Substitutions in a nanobody against holo-[acyl-carrier-protein] synthase

The target was bacterial holo-[acyl-carrier-protein] synthase.

Target sequence: MYIVGHSLKIVETRRIAKLMERLGARFETQRFTPTELNVIESNVKRIQYLTGRFATKEAILTVLGQGWSQGISWLDIEVQRMPTGEPSVVLYGNCQKIATKLGIRKWLISISHVSSCAAACAIALGTGSEPVTPKTSVS

Starting nanobody (VHH), numbered sequentially along the chain: EVQLVESGGGLVQPGRSLTLSCAASGFTFTFDMMGWYRQAPGKQRELVAAITSGGTHYADSVKGRFTISRDNAKNSIYLQMNSLRPEDTALYYCAAYTAEKGGKVYWGQGTQVTVSS

Folding the sequences together gives this model.
């Protein structure tokens, strides 16, 4: 396996809290699936966890070389928790089609929270031969 | 007590159709999002379809074959499943979300769909 791409995103918890306060349920249901919204923690921890999932989706979209455009929904990326507790992701729709076209077979996700922000790292892995790319380009 | 009760599962042959139903009952009948998940043995649970006031969303594997709909008067959602395939075999769950008081998700017990000759 080889790394197809990677991204790190940092998102302020306050930004998400303000959006949830202003936009209410519409913000939540436009950006998160039922699985992602199923957080049994306190309100403070809930916002932190949702901020981490938000950052994860941003990181994945960056690896795919895409922005949030027509044909790509926030619901096309679902952050899940494995039985062992680590985060994982399921892609749907155009996100899955793009990932397949890029040769992505697996995602590794890491999410960390501090009081003011969440960070998410996404690593996309492919199988087969690594593309031949000159290593001598310099700038 | 909020309850989600699925029905309509069963054993069917490939190419046939089924309609799943999910009826909500209890204290609250208005949800901001409802949807269908499925889980096959040994696989991760996946979102099949979701419906909000803003529209519908489908997993790529079911798009064009499955249709989610909602009847607010009956507090129910439905999943029309056409052109069923063996890989659609799974336990299908209903889920519903309300943003009230910090957000709450409710889950049904599931209904089995088995597609085989």
């Amino acid at each position: 396996m080889y790394i197809v791409g990677h991204s790190l995103k940092i998102v302020e918890t306050r930004r998400i809290a303000k959006l949830m306060e202003r936009l209410g349920a519409r913000f939540e249901t436009q950006r998160f699936t039922p699985t992602e919204l199923n957080v049994i923690e306190s309100n403070v921890k809930r916002i932190q966890y949702l901020t981490g999932r938000f950052a994860t989706k941003e990181a994945i979209l960056t690896v795919l070389g895409q922005g949030w455009s027509q044909g790509i929904s926030w619901l096309d990326i679902e952050v899940q928790r494995m039985p062992t507790g680590e985060p994982s992701v399921v892609l749907y729709g155009n996100c899955q089609k793009i990932a397949t076209k890029l040769g992505i077979r697996k995602w590794l996700i890491s999410i960390s929270h501090v009081s003011s922000c969440a960070a998410a790292c996404a690593i996309a892995l492919g199988t087969g031969s690594e593309p031949v790319t000159p290593k001598t380009s310099v700038s | 007590e909020v309850q989600l009760v699925e029905s309509g599962g069963g054993l069917v042959q490939p190419g046939r159709s089924l309609t799943l139903s999910c009826a909500a009952s209890g204290f609250t009948f208005t949800f901001d999002m409802m949807g269908w998940y499925r889980q096959a043995p040994g696989k991760q649970r996946e979102l099949v379809a979701a419906i909000t006031s803003g529209g519908t969303h489908y997993a790529d594997s079911v798009k064009g074959r499955f249709t989610i709909s909602r009847d607010n008067a009956k507090n129910s959602i439905y999943l029309q499943m056409n052109s069923l395939r063996p890989e659609d075999t799974a336990l299908y769950y209903c889920a519903a979300y309300t943003a009230e008081k910090g957000g709450k998700v409710y889950w049904g017990q599931g209904t089995q769909v088995t597609v085989s000759s």

All structures and changes in binding described here were predicted by computation, and none was observed experimentally.

1. The first trial made M33V/H57F/Y97L/V105F in the binder. M33 had rested on target T29, P34 and L75, and V105 on target L37 and N38, while H57 had hydrogen-bonded to the target's L75 backbone and Y97 to its E28 and R46. The variant was far inferior by the score, so the starting sequence remained the working design. No reliable binding pose emerged, and the loss could not be assigned to any one substitution.

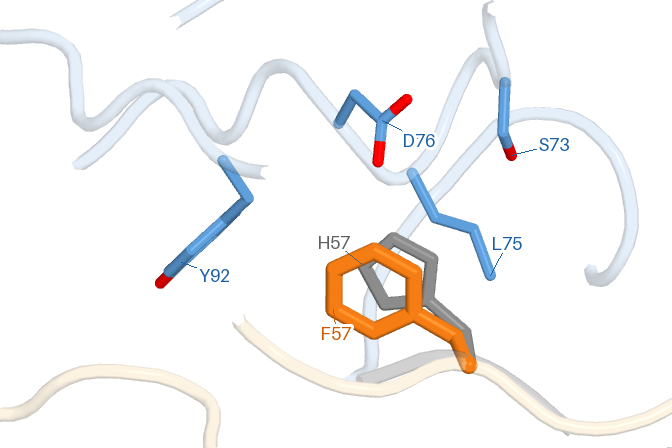
H57F laid onto the earlier pose near target L75 and D76, with the old side chain gray, the new one orange and target residues blue. These views use one predicted model apiece and draw its polar contacts as dashes; the description keeps to bonds found in a majority of the models.

2. A99L/G102A/G103W/V105L enlarged four residues in the binder's CDR3. A99 had touched target A25, the G102 backbone had hydrogen-bonded to target R46, G103 had grazed that arginine, and V105 had lain against target L37 and N38. By the score, this was far inferior to the working design. Its placement was uncertain, though crowding or the loss of glycine flexibility may have disturbed the loop.

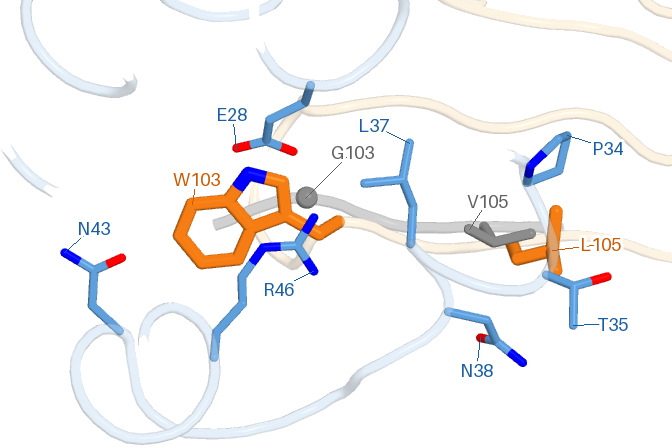
V105L and G103W with target L37, N38 and R46.

3. M33V alone shortened the CDR1 residue that lay against target T29, P34 and L75. The result was far inferior by the score, with no dependable pose. A short, branched valine probably could not reproduce the reach and fit of methionine.

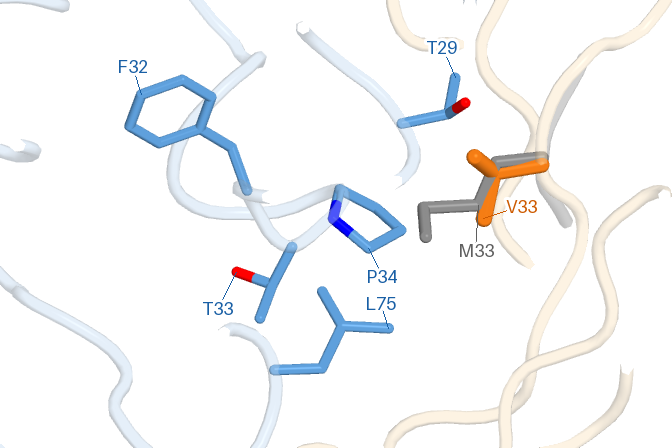
M33V with target T29, P34 and L75.

4. D32Y/Y97F/A99R/G102D replaced binder D32 and A99, both beside target A25, along with Y97 and G102, both hydrogen-bonded to target R46. The score judged the combination far inferior. New contacts could not be established. Phenylalanine lacks the hydroxyl suited to target E28 and R46, but the added bulk and altered charges elsewhere could also have been responsible.

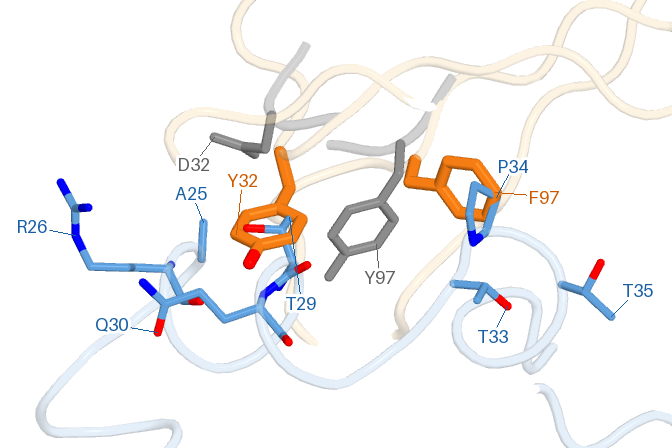
Y97F and D32Y laid onto the earlier pose near target A25, R26 and T29.

5. M33F/A59L/Y97F/G102S altered the binder's methionine on target P34, its alanine on target Y92, and its hydrogen-bond partners for target R46. This variant proved far inferior by the score and could not be placed with confidence. A rigid ring may fit poorly where methionine can bend, although that substitution was not isolated.

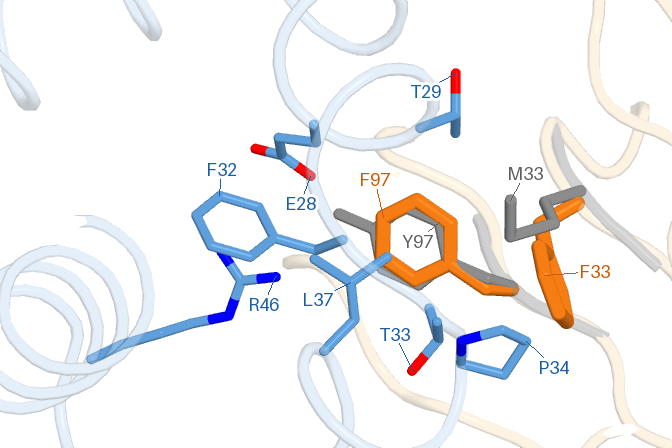
Y97F and M33F laid onto the earlier pose near target E28, T29, P34 and R46.

6. D32E/Y97L lengthened the CDR1 acid beside target A25 and replaced the CDR3 tyrosine bonded to target E28 and R46. The pair was far inferior by the score and gave no trustworthy pose. Leucine cannot form side-chain hydrogen bonds, which made it the likelier cause without excluding D32E.

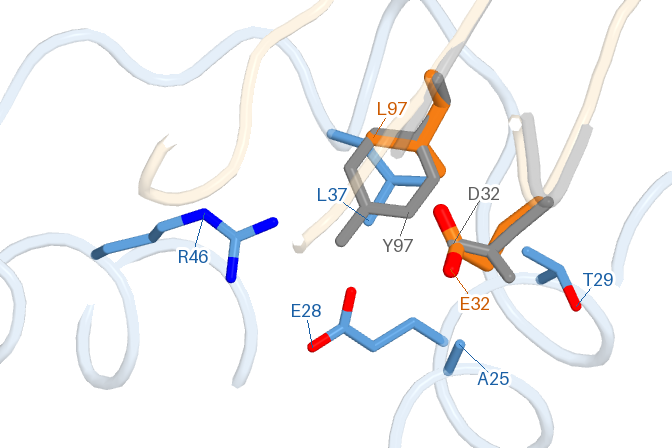
Y97L and D32E laid onto the earlier pose near target A25, E28 and R46.

7. In D32N/M33S/T98R/V105A, the original binder residues had contacted target A25 (D32), T29, P34 and L75 (M33), and L37 and N38 (V105); T98 had no consistent partner. By the score, the design was far inferior. Its contacts were unresolved, but shrinking positions 33 and 105 plausibly removed useful packing surface.

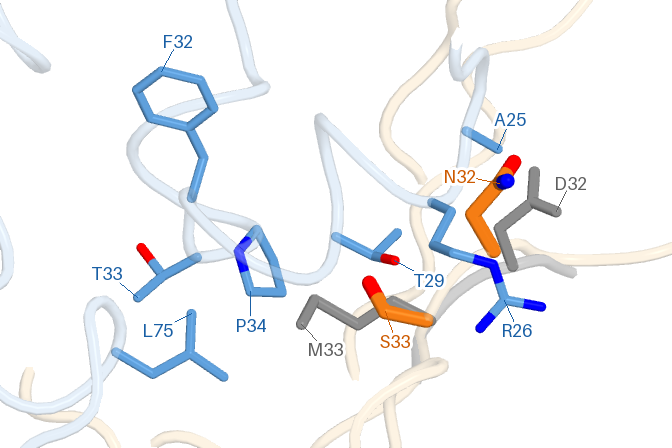
M33S and D32N laid onto the earlier pose near target A25, T29, P34 and L75.

8. M33T put a small polar residue where the binder's methionine had met target T29, P34 and L75. It was far inferior by the score and left the pose undetermined. Threonine and valine share a shape but differ in polarity, so their similar results suggested that this site needed length and flexibility.

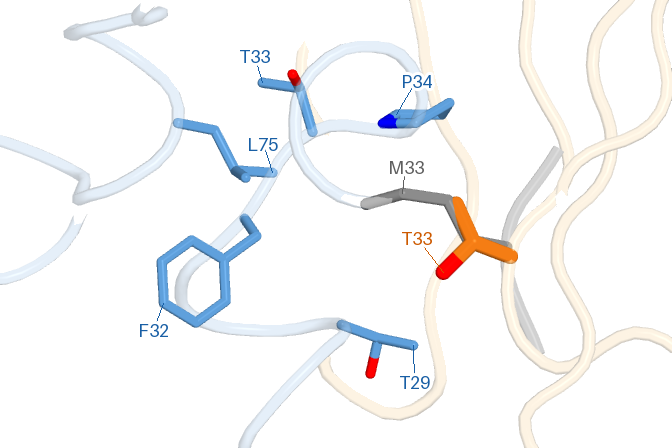
M33T with target T29, P34 and L75.

9. H57L replaced the CDR2 histidine that had leaned on target L75 and D76 and hydrogen-bonded to the L75 backbone. This substitution alone made the design far inferior by the score. No credible pose was found. Hydrophobicity was apparently insufficient here, and the flat ring, its polar atoms or both probably mattered.

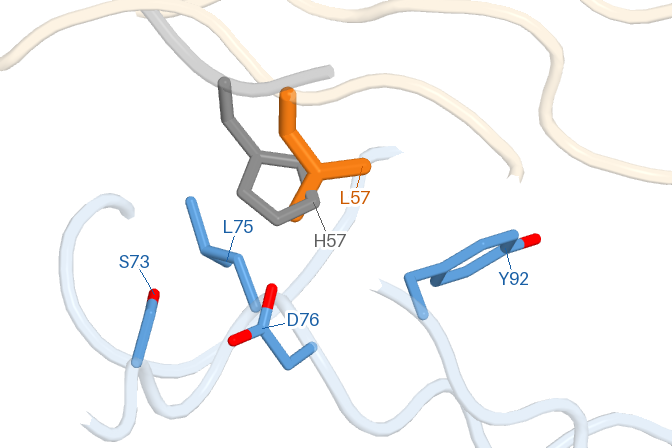
H57L with target S73, L75 and D76.

10. Y97N exchanged the binder tyrosine that covered target T29 and L37 while bonding to target E28 and R46. The variant was far inferior by the score, and its placement was unreliable. Asparagine can hydrogen-bond, but it was presumably too short to reach the charged pair and too small to replace the ring.

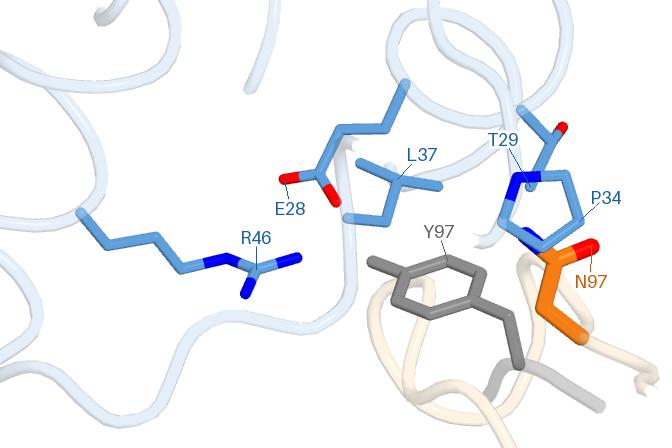
Y97N with target E28, T29, L37 and R46.

11. V105T swapped a methyl for a hydroxyl in the CDR3 residue lying against target L37 and N38. It was superior by the score and became the working design. T105 packed against target P34 and N38, hydrogen-bonded to the P34 backbone, and bonded to N38 through its own backbone. Elsewhere, binder H57 lost its bond to target L75, A59 its contact with target Y92, and Y97 its packing against target E28. Adding polar bonds while keeping valine's shape apparently outweighed those losses.

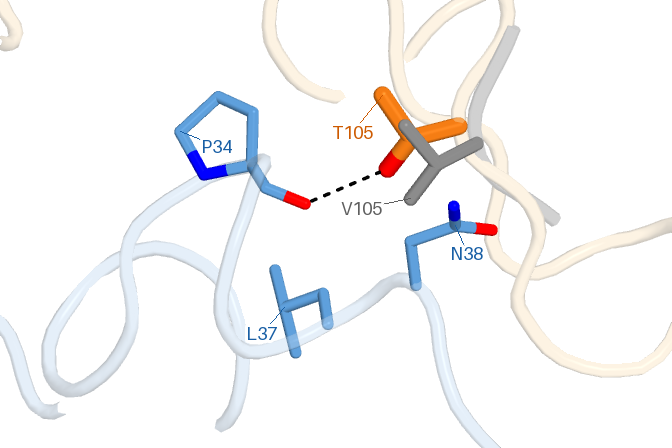
V105T with target P34, L37 and N38.

12. T52P/H57Y/K101R/G103Y spanned CDR2 and CDR3. Binder T52 had touched target T29, H57 had rested on target L75, G103 had brushed target L37, V39 and R46, and K101 had no regular contact. Superior by the score, the set was carried forward. P52 stayed on target T29, and R101 remained unengaged. Y57 spread across target S73, L75 and D76 and hydrogen-bonded to D76, while Y103 lay against target R46. The backbone of binder S53 also gained bonds to target T29 and Q30. The tyrosines' broad surfaces and a proline-stiffened CDR2 may each have helped, but their shares could not be separated.

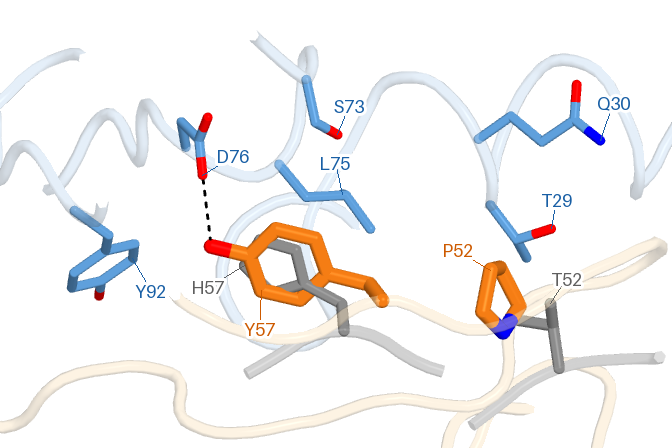
H57Y and T52P with target T29, S73, L75 and D76.

13. A95F/Y97I/G102L/T105E changed the binder's CDR3. A95 had skimmed target P34, and G102 target V39 and I40, whereas Y97 had bonded to target E28 and R46, and T105 to target P34 and N38. The outcome was far inferior by the score, without a convincing pose. Replacing both hydroxyl-bearing residues was a plausible cause, as was crowding near target P34.

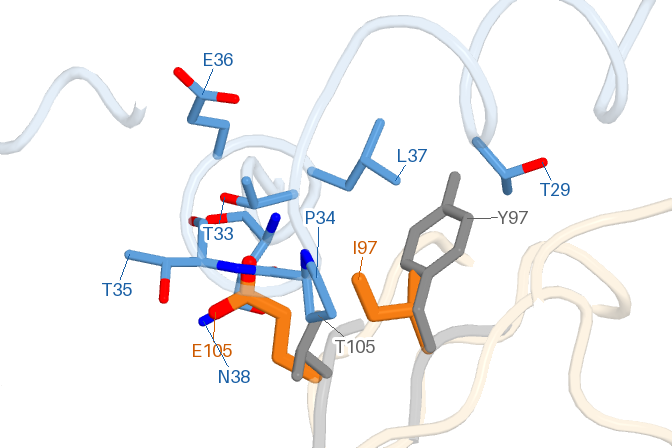
Y97I and T105E laid onto the earlier pose near target P34, L37 and N38.

14. G54Q added a side chain in CDR2, where glycine had made only glancing contact with target R26 and Q30. The score was essentially unchanged, and the substitution was not retained. Q54 packed against and hydrogen-bonded to target R26, and its backbone bonded to target Q30, but binder S53 lost its own bond to Q30. That exchange, together with the cost of ordering a flexible side chain, may have cancelled any gain.

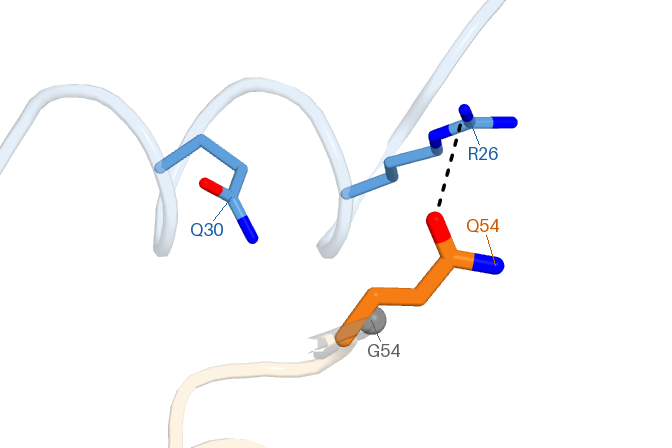
G54Q with target R26 and Q30.

15. M33Q/Y97F placed an amide at the binder position facing target T29, P34 and L75, and removed the hydroxyl directed at target E28 and R46. Against the working design, it was far inferior by the score. No firm pose was obtained. Both substitutions roughly preserved size, which suggested that side-chain chemistry also mattered at one or both sites.

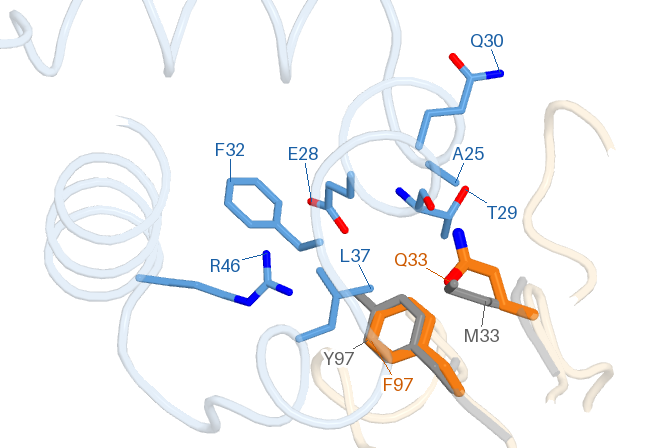
M33Q and Y97F laid onto the earlier pose near target E28, T29 and R46.

16. G102S changed a CDR3 glycine that by now only grazed target V39 and I40. The two designs were comparable by the score, and glycine was kept. Serine made the same marginal contacts, so this position appeared to tolerate a small side chain without benefiting from it.

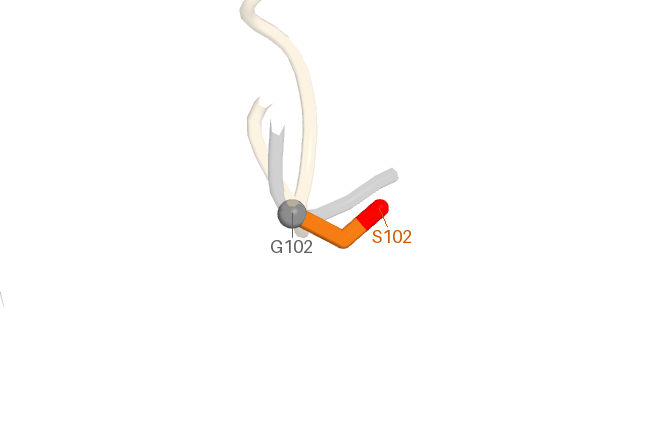
G102S, with no target residue close enough to be drawn.

17. F29G/Y58V removed aromatic side chains from the binder's CDR1 and CDR2, neither of which had consistently touched the target. The pair was superior by the score and entered the working design. Neither new residue made a steady contact, although binder A95 now settled against target P34. The contacts did not readily explain the improvement, which may have come indirectly through loop shape.

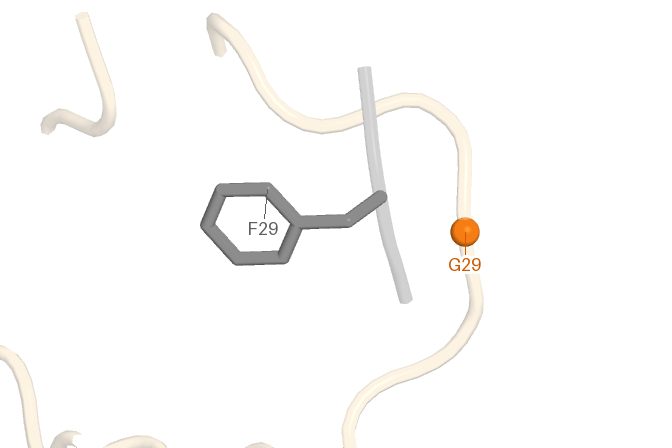
F29G, with no target residue near enough to appear.

18. Y57M/Y103W replaced the binder tyrosine covering target S73, L75 and D76 and the one resting on target R46. By the score the variant was far inferior, and both tyrosines stayed. M57 touched target L75 and Y92 but lacked the S73 contact and the D76 hydrogen bond, while W103 lay against target N43 and R46. Binder Q44 gained a bond to target Q80, and P52 a contact with target L75. Losing the polar ring at position 57 was a likely cause, consistent with H57L, although tryptophan may have contributed.

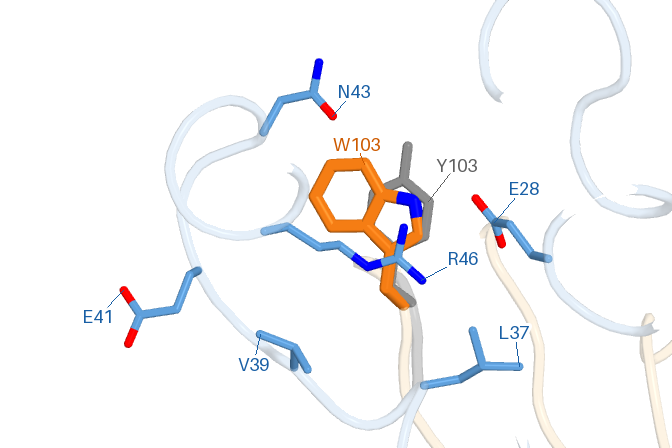
Y103W with target N43 and R46.

The best design carried F29G/T52P/H57Y/Y58V/K101R/G103Y/V105T, accumulated in trials 11, 12 and 17. It was far superior to the starting nanobody by the score, and its interface was predicted with confidence.

Final sequence: EVQLVESGGGLVQPGRSLTLSCAASGFTGTFDMMGWYRQAPGKQRELVAAIPSGGTYVADSVKGRFTISRDNAKNSIYLQMNSLRPEDTALYYCAAYTAERGYKTYWGQGTQVTVSS

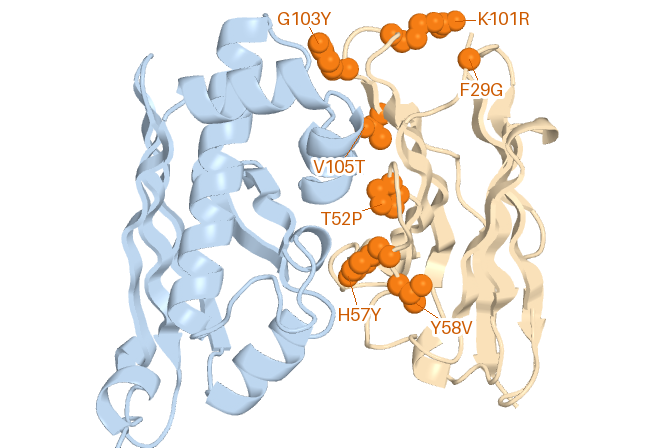
The final complex, with the target pale blue, the binder pale orange and the side chains that differ from the start as orange spheres.

For this target, the predictions favored a binder built around positions 33, 57, 97 and 105. Position 33 suited a long, flexible, nonpolar methionine against target T29, P34 and L75. Position 57 suited a polar ring, with tyrosine covering target S73 and L75 and bonding to D76. Tyrosine at 97 similarly combined packing against target T29 and L37 with bonds to E28 and R46. At 105, threonine supplied a compact hydrogen-bonding residue beside target P34 and N38, the only gain traced to a single substitution.

The favored design also used binder P52 and S53 at target T29 and Q30, and Y103 at target R46. Its framework, which was never varied, contributed Y37 at target P34, T35 and E78, L47 at target Y92, and a salt bridge from D60 to target K97. The predictions disfavored short, branched residues at 33, aliphatic residues at 57 and every variant that replaced Y97, while glutamine at 54 and serine at 102 offered no advantage. Additional contacts did not by themselves improve predicted binding, and the safest course was to preserve M33 and the side chains that both packed and hydrogen-bonded.